# Redesigning a nanobody against a Myroides four-helix bundle

Our target is a four-helix bundle protein from Myroides, and the sequence we use may be a single domain of it. The site is a helical surface toward the end of the chain, where aromatic and charged side chains lie side by side.

Here is the target: MSFVSVYQRDAMLIKSLELKLTIYKLTLENFKEDHLGAIAKMREISGMISLYIGLGLKSQIEEDFVCYLDDISNCCMTLEKQILLCGQLGFLINEDIVSLLDLKNIIFDFVGKQLFESRTANYYRLLHYRFT

And here is our starting binder, a nanobody of 121 residues: QVQLQESGGGVVGPGGSLRLACAFSGRTSGLEVVAWFRQTPGEERDFVAAIDLSRGDTSYGDFVEGRFTITRDNAKNTVNLQMNFLKPEDTADYYCAAGTILSRGFDFAYWGQGTQVTVSS

Here is the predicted structure of the unmutated complex.
């Protein structure tokens, strides 16, 4: 396991907690008006991101780590849709939408890079496999 | 069909620089990844660099050690490999490949003809 990769994983967890906290703070006043559960879903997805990052940090098998990266990436895509929905419903103003998307994209871009590197490493290993 | 054309190879002294280009054309809408490989006679093809065409994420073989940079020029439909601080061991035929991203790797269906890079002392 790469020491650089471990450092970057810790930074990603911290950023995900910042995202989660920011979502809670920005939706505190409107949560009582959330009759369709749009804010509740946004909060839930942000919690799932932190959970999957934490589980990825504990993974000892590359396969499990890659699966958590995929889960985080999917959560980031779903969270973006939910942030925009909450904006359309009037629960978030444009400045807040931009701030949340910026925070989410730091995580999304990092996870995307890790996935691409994992695919590259696996492809390279298969090219040079000599023990069959 | 997708057509790949490499250019930019040549002869350079140690420590020199070259810029390789891979121009891709044809039915390119399904392409997700472009990569550079290299091969020396009698050796297996080795991975140099790859770029995700949608997200722009990049990856490099260990031997690159920060000396090469892969980039995409969306306007020209090209992928470039900037090669700096070249060493004699970088001498090889360099190939461009394109394909799709899989859950655990890549499927490179299209390959260029190669361009020779020679680093002479």
């Amino acid at each position: 396991m790469s020491f650089v990769s471990v450092y970057q994983r810790d930074a990603m967890l911290i950023k995900s907690l910042e995202l989660k906290l920011t979502i809670y703070k920005l939706t505190l006043e409107n949560f009582k008006e959330d009759h369709l559960g749009a804010i509740a879903k946004m909060r839930e997805i942000s919690g799932m991101i932190s959970l999957y990052i934490g589980l990825g940090l504990k993974s000892q098998i590359e396969e499990d780590f890659v699966c958590y990266l995929d889960d985080i990436s999917n959560c980031c895509m779903t969270l973006e849709k939910q942030i925009l929905l909450c904006g359309q419903l009037g629960f978030l103003i444009n400045e807040d939408i931009v701030s949340l998307l910026d925070l989410k994209n730091i995580i999304f871009d990092f996870v995307g890079k890790q996935l691409f590197e994992s695919r590259t490493a696996n492809y390279y290993r298969l090219l040079h496999y000599r023990f069959t | 069909q997708v057509q790949l054309q490499e250019s930019g190879g040549g002869v350079v002294g140690p420590g020199g620089s070259l810029r390789l280009a891979c121009a891709f054309s044809g039915r390119t809408s399904g392409l997700e990844v472009v990569a550079w490989f290299r091969q020396t006679p009698g050796e297996e093809r080795d991975f140099v660099a790859a770029i995700d065409l949608s997200r722009g994420d990049t990856s490099y073989g260990d031997f690159v050690e920060g000396r090469f940079t892969i980039t995409r020029d969306n306007a020209k439909n090209t992928v470039n490999l900037q090669m700096n601080f070249l060493k004699p061991e970088d001498t090889a035929d360099y190939y461009c490949a394109a394909g799709t991203i899989l859950s655990r790797g890549f499927d490179f269906a299209y390959w260029g003809q190669g361009t020779q890079v020679t680093v002479s002392s």

Residues are numbered sequentially along each chain, without an antibody numbering scheme. Every structure you will meet is computed, and every verdict rests on a prediction instead of a measured affinity.

In the starting model, the nanobody's CDR2 faces the target's Phe108, Asp109, Lys113 and Phe116. CDR3 lies around the target's Arg119 and Tyr123, and framework residues reach its Thr120 and Tyr124. At each step a script alters the best design so far, which we'll call the incumbent, and we compare the two.

## Step 1: Asp57→Ile

We begin in CDR2 with Asp57→Ile, and predicted affinity increases. The aspartate lies against the target's Lys113 and Phe116, with no salt bridge to the lysine. Isoleucine keeps both neighbours and adds the target's Gly112. An aromatic ring, a glycine and the hydrocarbon stem of a lysine make a fairly greasy patch, which probably suits a nonpolar side chain better. In CDR3, the binder's Arg104 also picks up a salt bridge to the target's Glu62. This design becomes the incumbent.

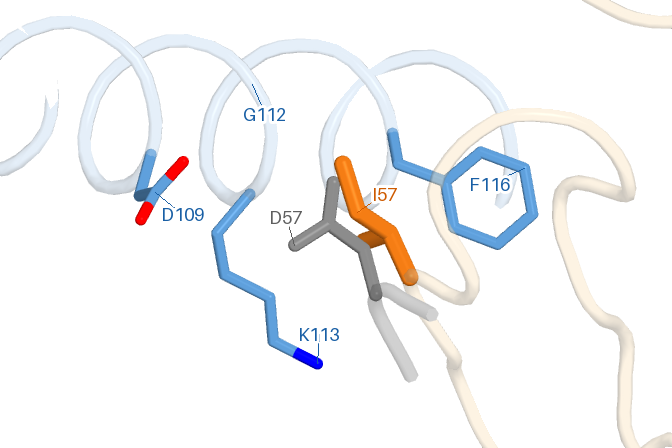
Asp57→Ile beside the target's Gly112, Lys113 and Phe116, with the old side chain in gray, the new one in orange and target residues in blue. The close-ups each come from a single predicted structure, whose polar contacts are dashed; the text counts only contacts that most of the models share.

## Step 2: Thr58→Ser

Next door, Thr58→Ser leaves the ranking about where it was. This CDR2 position hydrogen-bonds to the target's Lys113 through its backbone, which serine does just as threonine did, so the missing methyl group seems to matter little. We keep the incumbent.

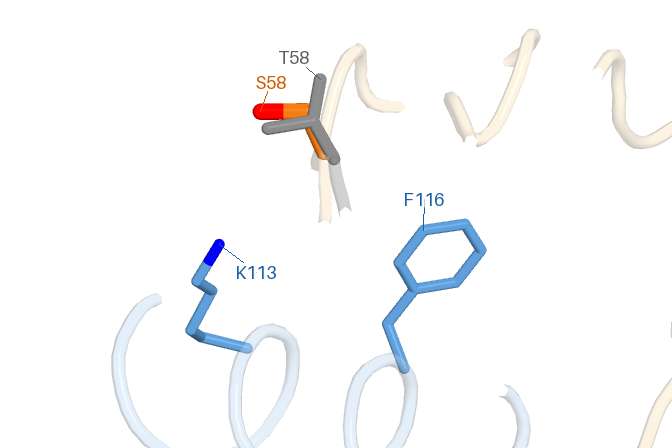
Thr58→Ser near the target's Lys113 and Phe116.

## Step 3: Ile51→Thr/Ser59→Thr/Arg104→Ala

With Ile51→Thr/Ser59→Thr/Arg104→Ala, the modelled interaction gets weaker. In CDR2, position 51 only grazes the target's Phe116 either way, while Thr59 adds contact with its Glu117 and a hydrogen bond to its Thr120.

The visible loss is in CDR3. Alanine keeps the backbone hydrogen bond to the target's Asn122 but gives up arginine's salt bridge to Glu62 and its packing against Glu62, Val66 and Asn122. That may outweigh the relief of removing a positive charge near the target's Arg125, although we cannot separate the three changes. None is kept.

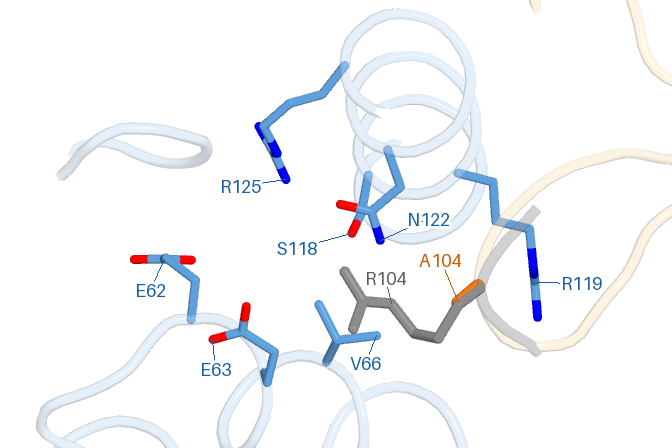
Arg104→Ala among the target's Glu62, Val66, Asn122 and Arg125.

## Step 4: Arg55→Trp/Arg104→His/Gly105→Asp

Arg55→Trp/Arg104→His/Gly105→Asp ranks far lower. The variant has no reliable placement on the target, so we can only consider what it gives up. Arg55, in CDR2, forms a salt bridge with the target's Asp109, lies against its Phe108 and hydrogen-bonds to that residue's backbone. Tryptophan cannot supply the charge, and histidine is a poor substitute in Arg104's salt bridge. Replacing Gly105, which just brushes the target's Arg119, could also restrict CDR3. The incumbent stays.

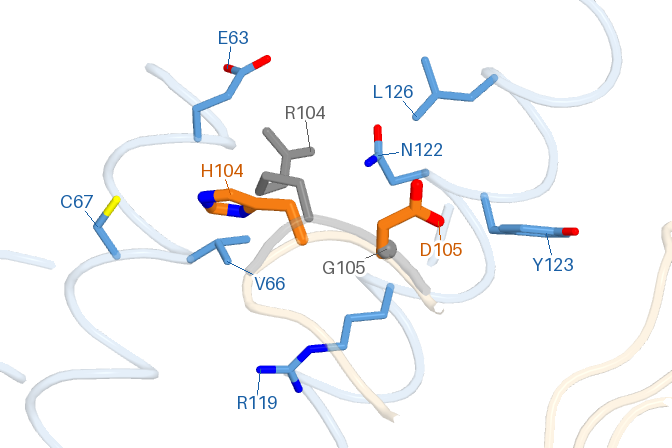
Arg104→His and Gly105→Asp, with the target's Glu63, Val66, Arg119 and Asn122.

## Step 5: Ile57→Thr/Gly105→Phe/Phe108→Arg

Predicted affinity decreases sharply for Ile57→Thr/Gly105→Phe/Phe108→Arg, and again the binding geometry is uncertain. Threonine makes position 57 more polar, phenylalanine puts a large ring where CDR3 had no side chain, and arginine replaces the binder's Phe108, which rested on the target's Tyr123. Any of these could be costly, and we discard them all.

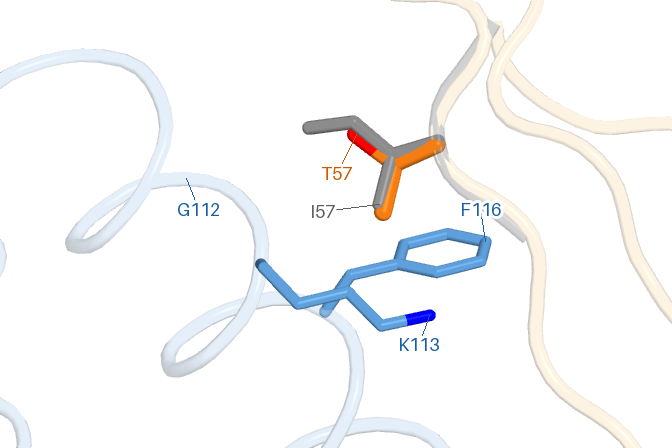
Ile57→Thr laid onto the earlier design's pose, beside the target's Gly112, Lys113 and Phe116.

## Step 6: Thr58→Asn/Ile101→His/Phe108→Trp

For Thr58→Asn/Ile101→His/Phe108→Trp, the modelled interaction gets much weaker, with no trustworthy pose to inspect. In the incumbent's CDR3, Ile101 leans on the target's Arg119 and Phe108 on its Tyr123. Since position 58 works through its backbone, the two new rings in CDR3 are the likelier suspects, but that is an inference. We stay with the incumbent.

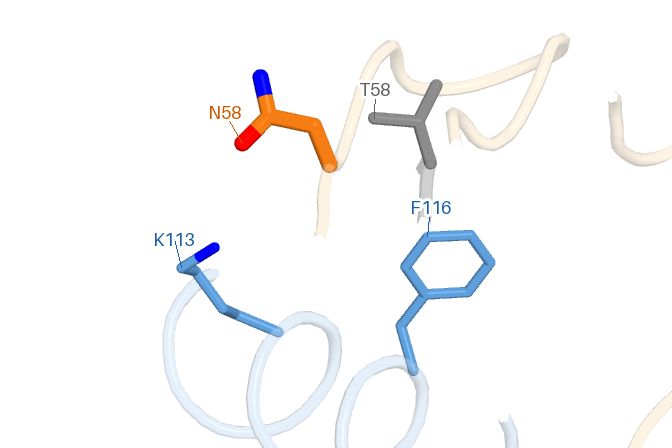
Thr58→Asn, shown with the target's Lys113 and Phe116.

## Step 7: Thr58→Trp

Thr58→Trp leaves predicted affinity essentially unchanged. The backbone hydrogen bond to the target's Lys113 survives, and the indole now lies against that lysine too, to no clear benefit. So this position accepts both a small side chain and a very large one. Threonine remains.

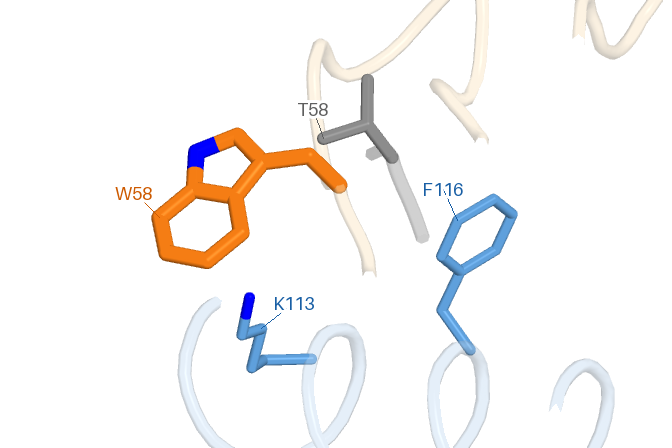
Thr58→Trp next to the target's Lys113 and Phe116.

## Step 8: Asp52→Ser/Ile57→Phe/Ser103→Pro

Asp52→Ser/Ile57→Phe/Ser103→Pro ranks higher. Serine 52, in CDR2, keeps aspartate's contact with the target's Phe116 without holding a charge against the ring. Phenylalanine 57 covers the target's Gly112, Lys113 and Phe116 as isoleucine did, and extends to Asp109. In CDR3, proline has only a glancing contact with the target's Arg119, much like the serine before it. This step alone cannot divide the credit, and all three changes enter the new incumbent.

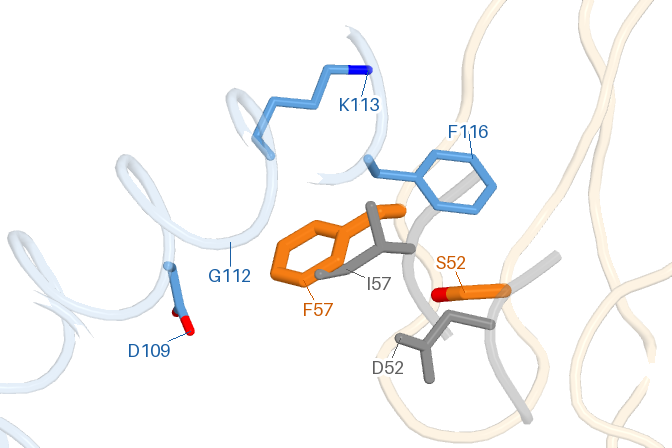
Ile57→Phe and Asp52→Ser against the target's Asp109, Gly112, Lys113 and Phe116.

## Step 9: Pro103→Ser

Reversing one of them, Pro103→Ser, makes no real difference to the modelled interaction. Either residue merely skims the target's Arg119. That suggests the previous gain came from CDR2, with little owed to a stiffer CDR3. The incumbent keeps its proline.

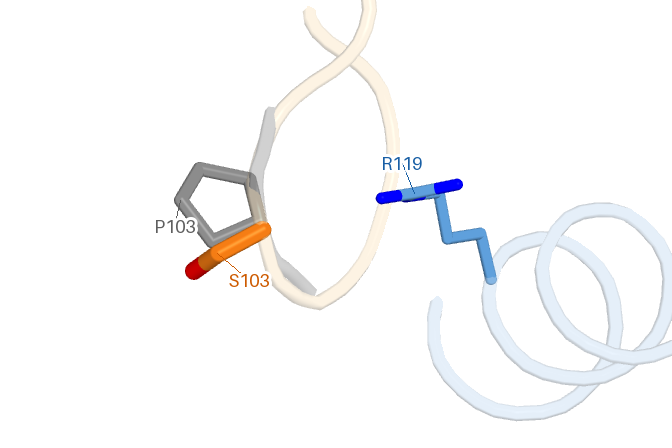
Pro103→Ser near the target's Arg119.

## Step 10: Phe106→Trp

With Phe106→Trp, predicted affinity decreases. This CDR3 phenylalanine sits among the target's Phe116, Arg119, Thr120 and Tyr123. Tryptophan touches the same residues and adds a hydrogen bond to the backbone of Arg119, so the contacts alone don't explain the drop. Perhaps the extra bulk is awkward to accommodate. We set it aside.

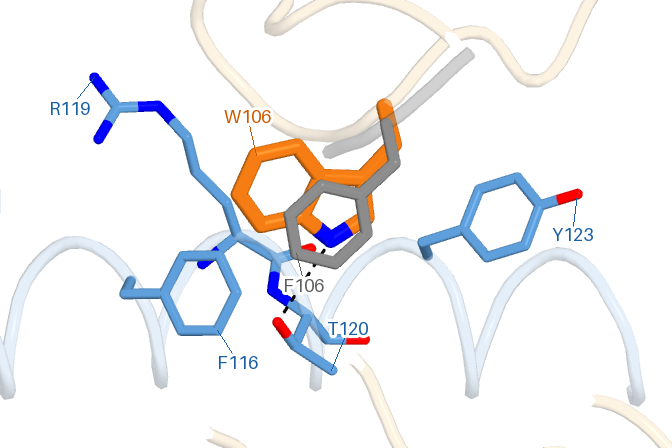
Phe106→Trp among the target's Phe116, Arg119, Thr120 and Tyr123.

## Step 11: Phe57→Ile

Another reversal, Phe57→Ile, ranks lower. Isoleucine still meets the target's Gly112, Lys113 and Phe116, but falls short of Asp109. Because nothing else changes, we can now credit the phenylalanine itself, probably because its flat ring covers more of the helix. Phe57 stays.

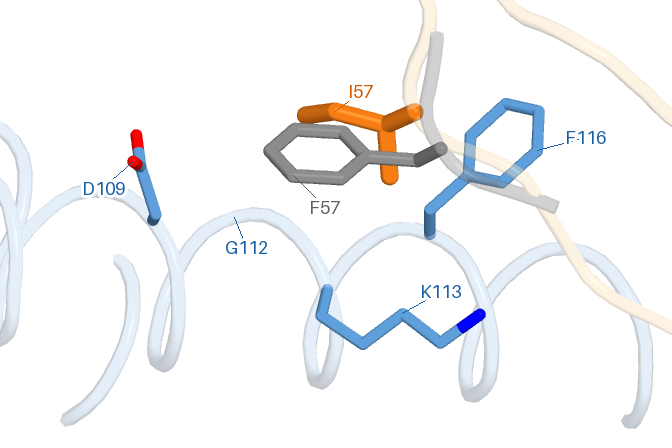
Phe57→Ile beside the target's Asp109, Gly112, Lys113 and Phe116.

## Step 12: Ala50→Phe/Arg55→Lys/Phe57→Tyr

The modelled interaction gets far weaker with Ala50→Phe/Arg55→Lys/Phe57→Tyr, all in CDR2. Lysine loses arginine's salt bridge to the target's Asp109 and its hydrogen bond to the target's Phe108, which it now hardly reaches. Tyrosine loses contact with Asp109 as well. Meanwhile Phe50 extends beyond the target's Phe116 to Thr120 and Tyr123, where the binder's Phe106 already sits. Crowding there could loosen the far end of the loop, though no single change is isolated. The incumbent holds.

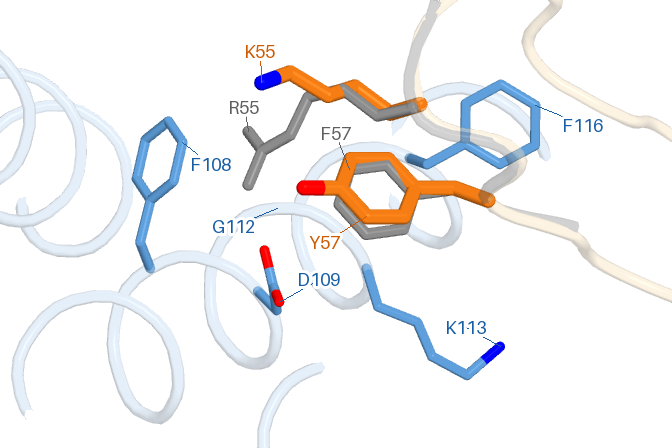
Phe57→Tyr and Arg55→Lys, with the target's Phe108, Asp109, Lys113 and Phe116.

## Step 13: Arg55→Lys/Ile101→Gln/Arg104→Tyr

Predicted affinity decreases for Arg55→Lys/Ile101→Gln/Arg104→Tyr. This time lysine keeps the salt bridge to the target's Asp109, but again lacks arginine's packing and hydrogen bond at the target's Phe108. Gln101 adds contact with the target's Phe116 and a hydrogen bond to its Arg119. At position 104, arginine's hold in this incumbent is just the backbone bond to the target's Asn122, and tyrosine preserves it. The framework's Asp46 also switches its hydrogen bond from the target's Tyr124 to His128.

Losing arginine's broad guanidinium group at 55 is a plausible cause, though unproven. We carry nothing forward.

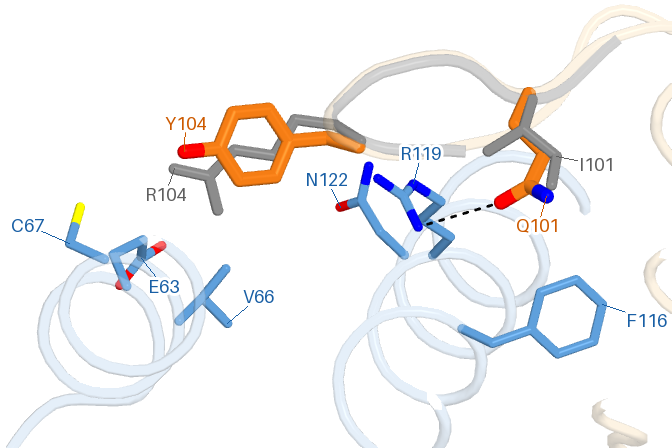
Arg104→Tyr and Ile101→Gln, with the target's Phe116, Arg119 and Asn122.

## Step 14: Phe106→Ala

With Phe106→Ala, the modelled interaction gets stronger. The ring's packing against the target's Phe116, Arg119, Thr120 and Tyr123 disappears. In its place, the backbone of Ala106 hydrogen-bonds to the backbone of the target's Arg119 and to its Tyr124.

The neighbours rearrange too. In the framework, Phe37 moves from the target's Tyr123 to Tyr124, Phe47 gains its Ala121, and Asp46 loses its hydrogen bond to Tyr124. In CDR2, Ala50 now rests on the target's Thr120, while Ser59 no longer packs there. Alanine beats phenylalanine, which beats tryptophan, so bulk here may have kept the nanobody from settling against the helix. This is our new incumbent.

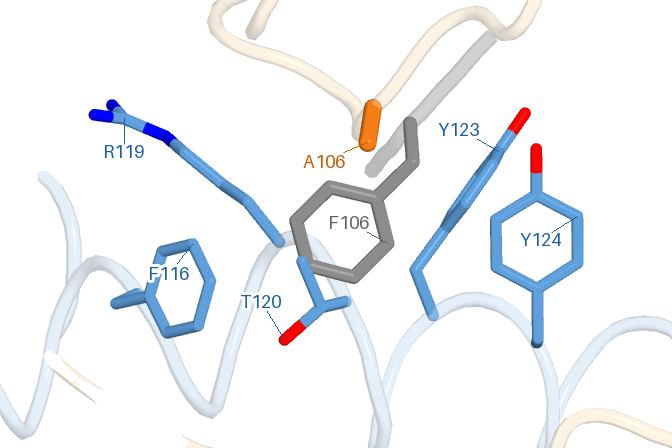
Phe106→Ala among the target's Phe116, Arg119, Thr120, Tyr123 and Tyr124.

## Step 15: Ser52→Asn/Phe57→Val/Gly105→Arg

Ser52→Asn/Phe57→Val/Gly105→Arg ranks far lower, and the model cannot place it with confidence. Asparagine enlarges the residue facing the target's Phe116, and valine removes the ring that spanned its Asp109 to Phe116. Arginine replaces a flexible glycine and could bring a like charge close to the target's Arg119. We cannot say which matters most, and the incumbent stands.

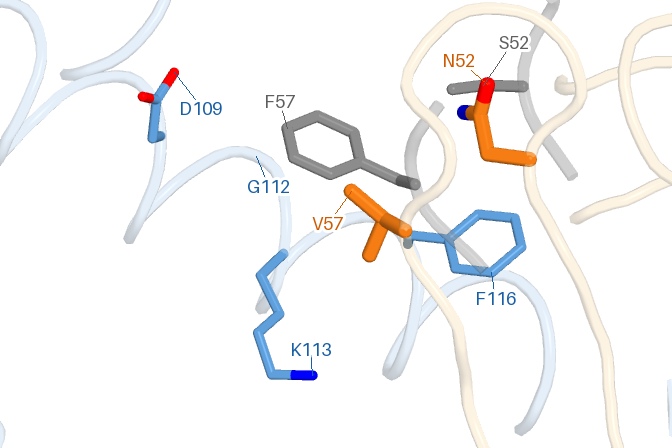
Phe57→Val and Ser52→Asn, with the target's Asp109, Gly112, Lys113 and Phe116.

## The resulting design

The best design overall comes from step 14 and carries Asp52→Ser/Asp57→Phe/Ser103→Pro/Phe106→Ala. It ranks far higher than the start, and its interface is predicted with confidence.

Here is its sequence: QVQLQESGGGVVGPGGSLRLACAFSGRTSGLEVVAWFRQTPGEERDFVAAISLSRGFTSYGDFVEGRFTITRDNAKNTVNLQMNFLKPEDTADYYCAAGTILPRGADFAYWGQGTQVTVSS

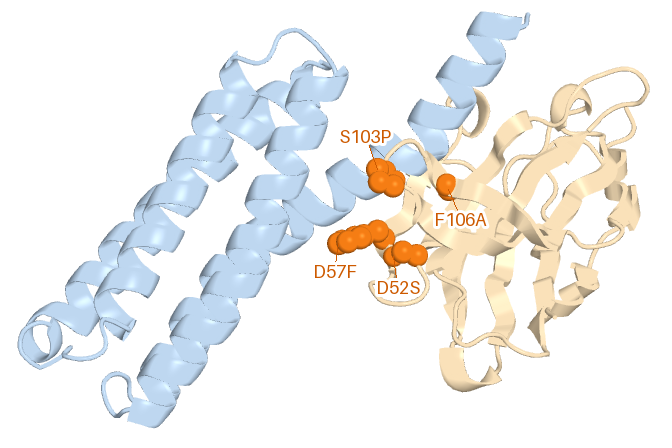
The final complex, with the target in pale blue, the binder in pale orange and side chains that differ from the start as orange spheres.

## What this target wants

The predictions favor a binder that runs along the target's helical face from Phe108 to Tyr124. At one end, they favor binder Phe57 spread over the target's Asp109, Gly112, Lys113 and Phe116, ahead of isoleucine, which in turn beats aspartate. Beside it, binder Arg55 pairs with Asp109 and holds the target's Phe108.

In the middle, the binder's Val33, Ala50, Ser52, Ser59 and Ile101 surround the target's Phe116 with small or aliphatic side chains. Farther along, the predictions favor alanine at binder position 106, whose backbone bonds to the target's Arg119 and Tyr124, while the binder's Phe37, Phe47 and Phe108 gather on that tyrosine. Binder positions 58 and 103 contribute through their backbones and tolerate the single changes tried.

The clearest thing to avoid is a large ring at binder position 106. Be cautious also about replacing the binder's Arg55, Gly105 or Phe108: every such variant ranks lower, although each carries other changes too. And judge an added contact by how the whole interface fits, because here the model prefers an alanine to a well-packed aromatic ring.